# Editing a minibinder against a Tistrella PqqD family protein

The target is a PqqD family protein from Tistrella, possibly a single domain of it. The site centres on its strands and their adjoining loops, which a 66-residue minibinder meets mainly with its first strand and first helix.

Target sequence: MTQPAPASSVLSPETLVRIRPGILTAEMDGETVLLDAESGAYSALGSTGSRIAALIAEPVSLGDLCRQLTGIYAVDSETCLADVTPFLEGLIGDGLVDVAG

Starting binder and first lead: SKILYRRQDGHILRIEFYRDKDGRRKVIIYVLSLSEKDINIARTIAKMLRENGITDIEVYFPEDLQ

The two are predicted to dock like this:
Amino acid sequence: MTQPAPASSVLSPETLVRIRPGILTAEMDGETVLLDAESGAYSALGSTGSRIAALIAEPVSLGDLCRQLTGIYAVDSETCLADVTPFLEGLIGDGLVDVAG
Amino acid sequence: SKILYRRQDGHILRIEFYRDKDGRRKVIIYVLSLSEKDINIARTIAKMLRENGITDIEVYFPEDLQ
């Protein structure tokens, strides 16, 4: 079975992402819990993940997200995109984050 | 239906969703480790559910299973 080239991630720098509407959020000692009360899917995010979750509470592109993160952390934007992409893909796979593009 | 979830860092909560014959929702949360973090996450989840209209919530710890 031939598939399209796997280089196409759902996510590109122009892709808008956000926490899916209806996902419950709560803070716990500087960490964030996300919960889908329909499926029971949850994620508990450490300090960096909590920062990302706050930044994607409204739709934001991966490019803009990484510009904001590189202003906070000592990381270049290429490394930021490489780290953030699988993190967001995991949350999208759990149904906690939406892709708007 | 029953759902088992494993966090990325190896901590485990099992969360079970039920409906009774009147359609009222019940949630049972099993905390499958004694780590303080998992206990706090379980209590946070219970609070989030209560604030969103699901009030019939039970939380069980490993000690409750003996």
């Amino acid at each position: 079975m031939t598939q399209p080239a796997p280089a196409s991630s759902v996510l590109s720098p122009e892709t808008l992402v956000r926490i899916r509407p209806g996902i419950l959020t709560a803070e716990m000692d500087g960490e964030t819990v996300l919960l889908d009360a329909e499926s029971g899917a949850y994620s508990a995010l450490g300090s960096t993940g909590s920062r990302i979750a706050a930044l994607i509470a409204e739709p934001v592109s991966l490019g803009d997200l990484c510009r904001q993160l590189t202003g906070i952390y000592a990381v270049d934007s290429e490394t930021c995109l490489a780290d953030v992409t699988p993190f967001l893909e995991g949350l999208i796979g759990d149904g906690l984050v939406d892709v708007a593009g | 239906s029953k759902i088992l979830y494993r966090r990325q860092d190896g901590h485990i909560l099992r969360i079970e969703f039920y409906r009774d014959k009147d359609g009222r929702r019940k949630v049972i949360i099993y905390v499958l480790s004694l780590s303080e973090k998992d206990i706090n996450i379980a209590r946070t989840i219970a609070k989030m559910l209560r604030e969103n209209g699901i009030t019939d919530i039970e939380v069980y710890f490993p000690e409750d299973l003996q």

All structures and binding outcomes here are computed, not measured.

## 1. M48->F

Predicted binding for the M48->F mutant is weaker than for the starting design. In the binder's helix, M48 rests against target L24, T25, A26 and V33. The mutant cannot be placed reliably, perhaps because a rigid ring fits this surface less well than flexible methionine. M48 stays.

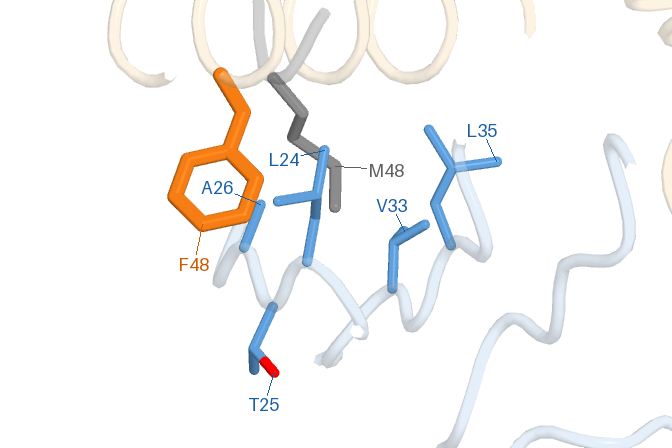
M48->F beside target L24, A26 and V33, with the old side chain gray, the new one orange and target residues blue. Each close-up shows one of several predicted models, with close polar atoms joined by dashes; the text goes by what most predictions agree on, which may be fewer bonds.

## 2. F17->R

The modelled effect of F17->R is to leave binding about as it is. On the binder's first strand, F17 covers target A37 and G40, while arginine lies against target E38 and hydrogen-bonds to its backbone. The polar contact may offset the lost packing. The current lead stands.

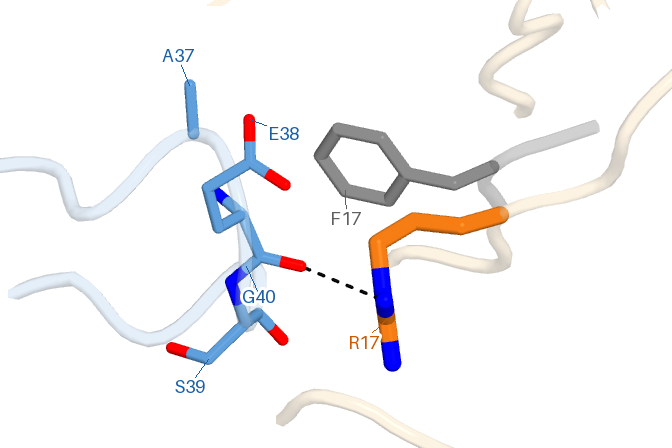
F17->R with target A37, E38, S39 and G40.

## 3. L13->D/I45->W

Predicted affinity for L13->D/I45->W is compromised. Binder strand residue L13 and helix residue I45 both contact target Y42, and I45 also meets target L35. No dependable pose emerges for the mutant. A charge beside the aromatic ring or crowding by tryptophan could be responsible, and both edits are dropped.

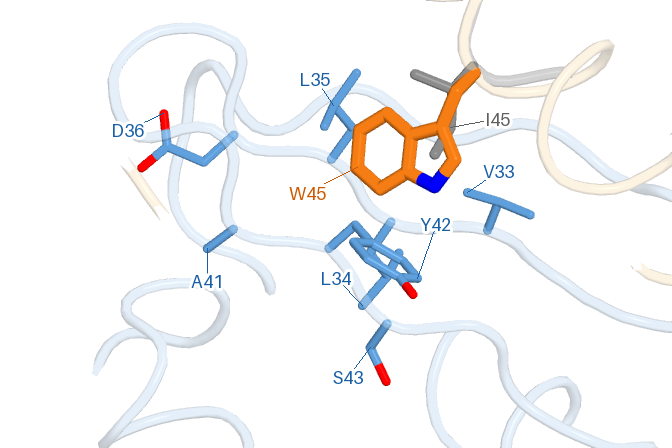
I45->W laid onto the earlier design's pose, near target V33, L35 and Y42.

## 4. T44->Y

For this binder, T44->Y is expected to hinder binding. The small T44 on the binder's helix sits against target V33, whereas the mutant's placement is uncertain. There may be too little room for tyrosine, and threonine stays.

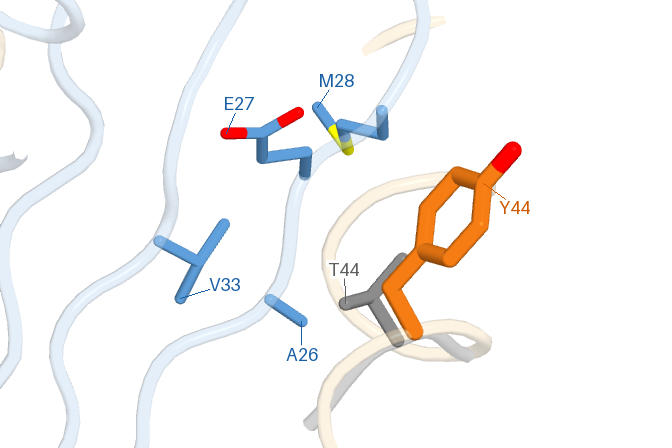
T44->Y with target A26, E27, M28 and V33.

## 5. I3->V

The prediction is that I3->V leaves binding essentially unchanged. Binder loop residue I3 only grazes target S39 and G40, and the shorter valine makes no lasting contact, so there seems little to lose in this pose. The edit is not kept.

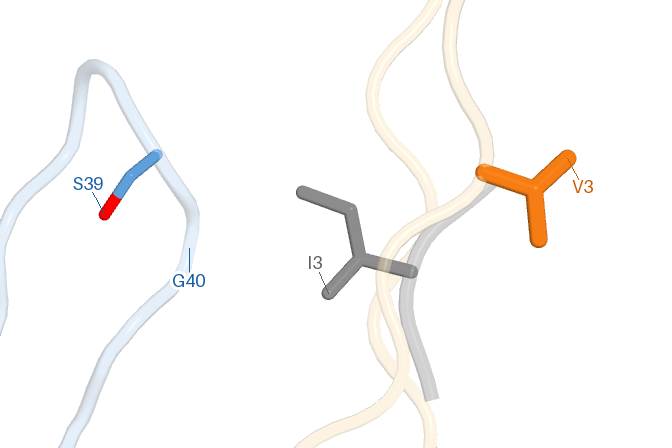
I3->V with target S39 and G40.

## 6. H11->N

Computed binding strength for H11->N is higher than for the current lead. In a binder loop, H11 brushes target Y42, while asparagine has no stable partner. However, the pose shifts, and binder I3 now meets T48 on a target helix, so the benefit may be indirect. This mutant becomes the current lead.

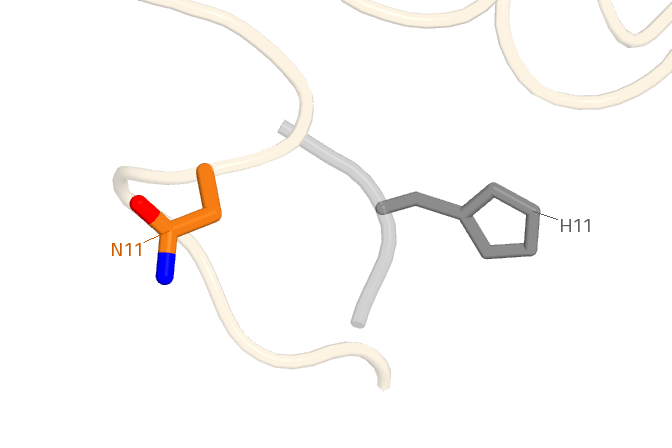
H11->N, with the old binder laid onto the new pose.

## 7. N52->W

What N52->W does to predicted binding is very little. N52 on the binder's helix contacts target L24. Tryptophan also reaches target A37, but binder R25 loses its hydrogen bond to that residue's backbone. Gain and loss may cancel, and the edit is set aside.

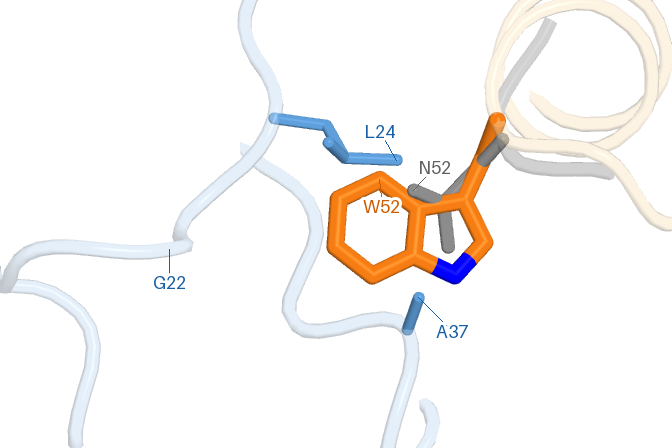
N52->W with target G22, L24 and A37.

## 8. N52->Y

Modelled affinity for N52->Y is improved. Like tryptophan, tyrosine covers target L24 and A37 at the expense of binder R25's hydrogen bond, but it also hydrogen-bonds to target E38. Pairing a ring with a polar tip plausibly makes the difference. The edit is carried forward.

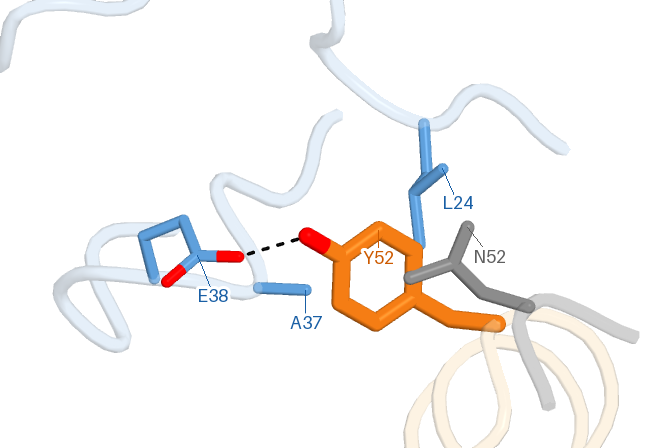
N52->Y with target L24, A37 and E38.

## 9. L4->F

In this binder, L4->F is predicted to be binding-neutral. Binder loop residue L4 skims target T48, G49 and F87. Phenylalanine settles among T48, I52, D83, V84 and F87 on the target's helices. The contacts do not explain why this fuller packing brings no benefit. L4 stays.

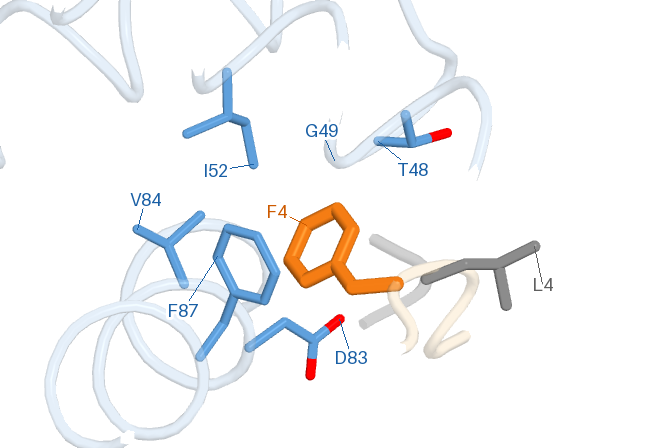
L4->F with target T48, I52, D83, V84 and F87.

## 10. L4->D/R7->T

The expectation is that L4->D/R7->T weakens binding greatly. Both binder loop residues make only light contact beforehand, L4 around target F87 and R7 with target S43 and A44, yet the mutant has no trustworthy pose. Aspartate may suit the largely nonpolar patch poorly, or losing arginine may matter near an acidic surface. Neither edit is kept.

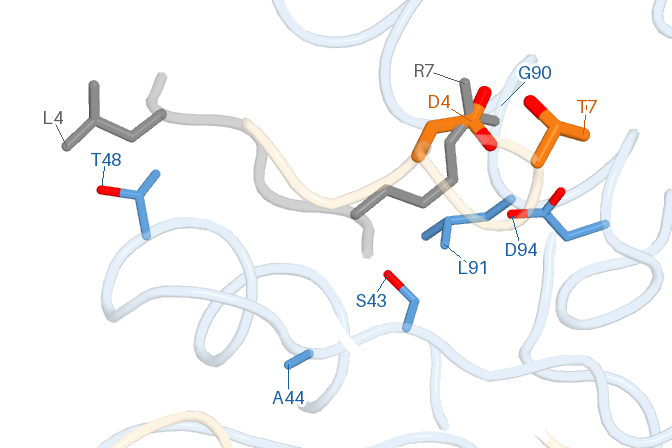
L4->D/R7->T laid onto the earlier design's pose, near target S43, A44, T48 and D94.

## 11. L13->M

Predicted binding for L13->M is about level with the current lead. Either side chain on the binder's strand leans on target Y42, suggesting that both supply the nonpolar surface this ring favors. Leucine remains.

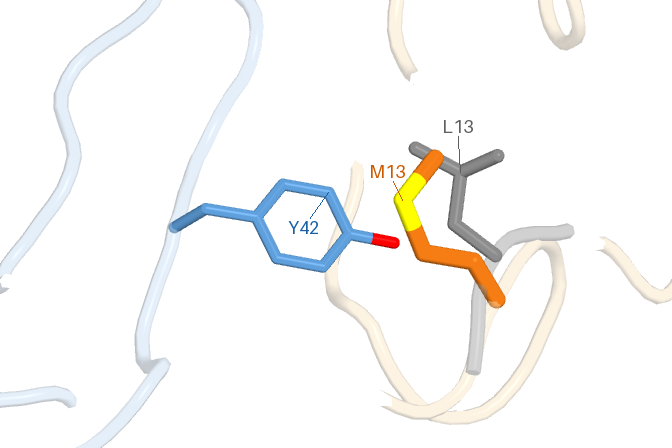
L13->M with target Y42.

## 12. I41->L

The computed effect of I41->L is to strengthen binding. On the binder's helix, I41 touches target M28 and A44. Leucine keeps M28 and exchanges A44 for V33 and Y42, perhaps because branching farther from the backbone fits this hydrophobic cluster better.

Elsewhere, binder Y5 gains a backbone-to-backbone hydrogen bond with target G46, and binder R6 hydrogen-bonds to target S43 and meets F87. Binder I45 loses target V33. The mutant becomes the current lead.

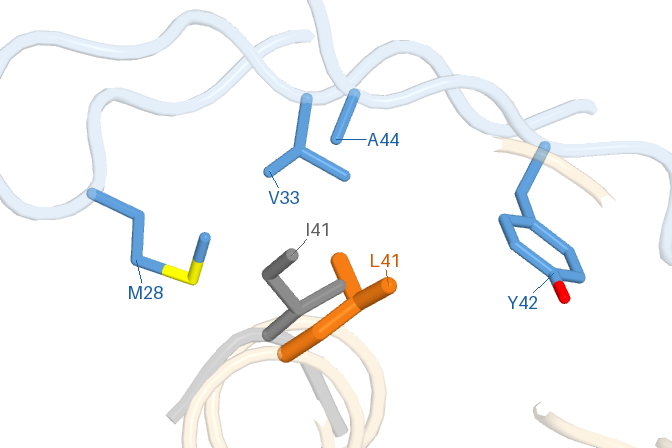
I41->L with target M28, V33, Y42 and A44.

## 13. R14->D

Predicted affinity for R14->D is severely compromised. Neither residue at this binder strand position has a persistent target contact. Even so, binder L4 leaves target T48, and the hydrogen bonds from binder Y5 and R6 to target G46 and S43 disappear. Reversing the charge may unsettle that loop indirectly. R14 stays.

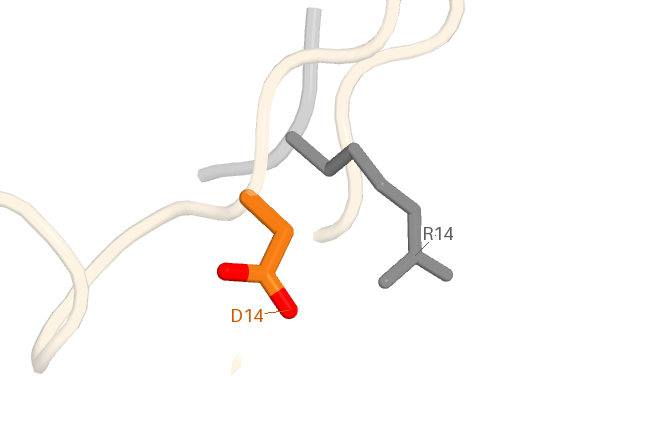
Close-up of R14->D on the binder.

## 14. R6->F

For this binder, R6->F is predicted to hinder binding greatly. In the binder's loop, R6 hydrogen-bonds to target S43, lies along F87, G90 and L91, and forms a salt bridge with D94.

Phenylalanine instead occupies the patch around target I52, V84 and F87, which binder L4 vacates. New backbone hydrogen bonds, from binder F6 to target G46 and binder I12 to target Y42, apparently cannot repay this rearrangement and the loss of arginine's polar contacts. The edit is dropped.

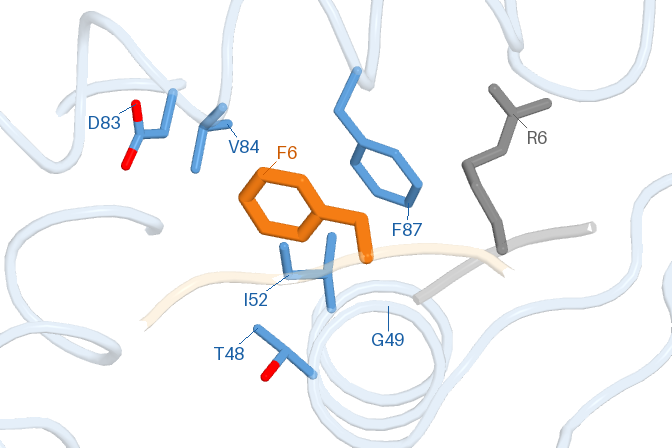
R6->F with the old binder laid onto the new pose, near target T48, I52, V84 and F87.

## 15. I12->G/F17->P

The prediction is that I12->G/F17->P strengthens binding. Binder loop position 12 only grazes target Y42 before and after. On the strand, proline retains phenylalanine's contacts with target S39 and G40 and trades A37 for E38.

Binder R19 gains a salt bridge to target E38, while binder I15 and I45 pick up target G40 and V33, respectively. Binder R7 loses target E31 and A44, and binder D9 loses its hydrogen bond to target Y42. Flexible glycine and constrained proline may reseat the strand, though neither can be credited alone. Both join the current lead.

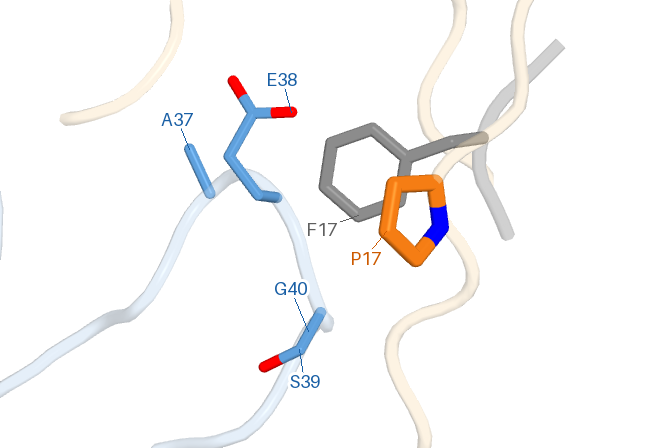
F17->P with target A37, E38, S39 and G40.

## 16. L4->R

Modelled affinity for L4->R is essentially unaltered. In the binder's loop, L4 lightly touches target L45, G46, G49 and F87, while arginine just reaches T48. Binder R7 gains a salt bridge to target D94 as binder R19 loses its bridge to target E38, possibly an even trade. The edit is not kept.

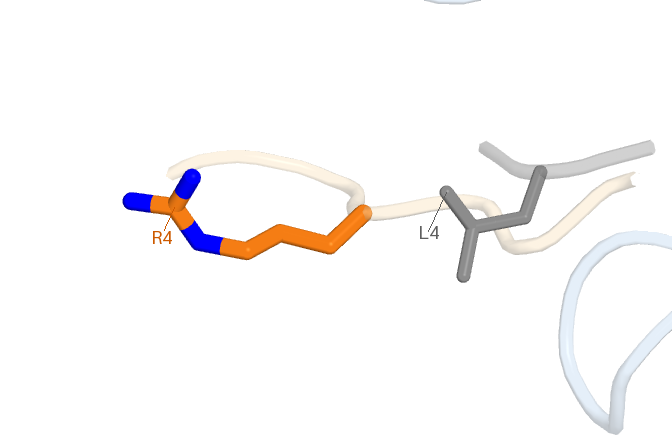
L4->R, with the old binder laid onto the new pose.

## What this target wants from a binder

The best design carries H11->N/I12->G/F17->P/I41->L/N52->Y. It is predicted to bind far better than the start, with a confidently modelled interface.

Final sequence: SKILYRRQDGNGLRIEPYRDKDGRRKVIIYVLSLSEKDINLARTIAKMLREYGITDIEVYFPEDLQ

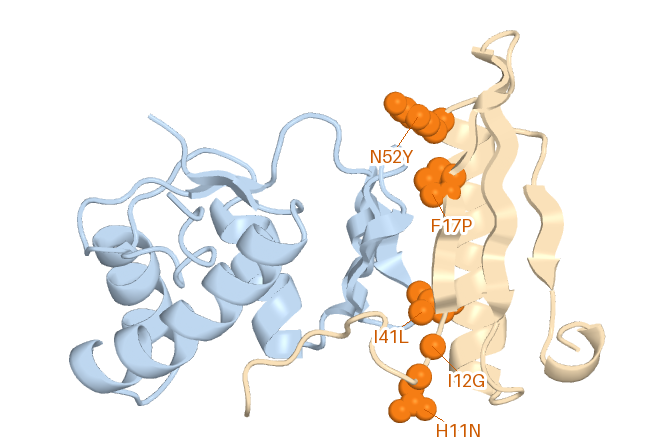
The final complex, with the target pale blue, the binder pale orange and side chains that differ from the start as orange spheres.

The predictions favor a largely hydrophobic helix face over the target's strands. Binder L41, I45, M48 and L49 together cover target L24, M28, V33, L35 and Y42, with small T44 alongside. Tyrosine is preferred at binder position 52, although its hydrogen bond to target E38 is absent from the final model.

On the binder's strand, aliphatic L13 and I15 meet target Y42, and P17, favored together with G12, lies against target E38 to G40. Positive side chains match the acidic rim: binder R19 and R25 pair with target E38, and binder K37 with target E31. Binder I3 and Y5 finally cover the helical patch around target F87, although this loop's contacts vary between designs.

The predictions favor keeping binder R6 and R14 and avoiding aromatic rings at binder positions 6, 44 and 48. They also disfavor L13->D/I45->W and L4->D/R7->T, each judged only as a pair.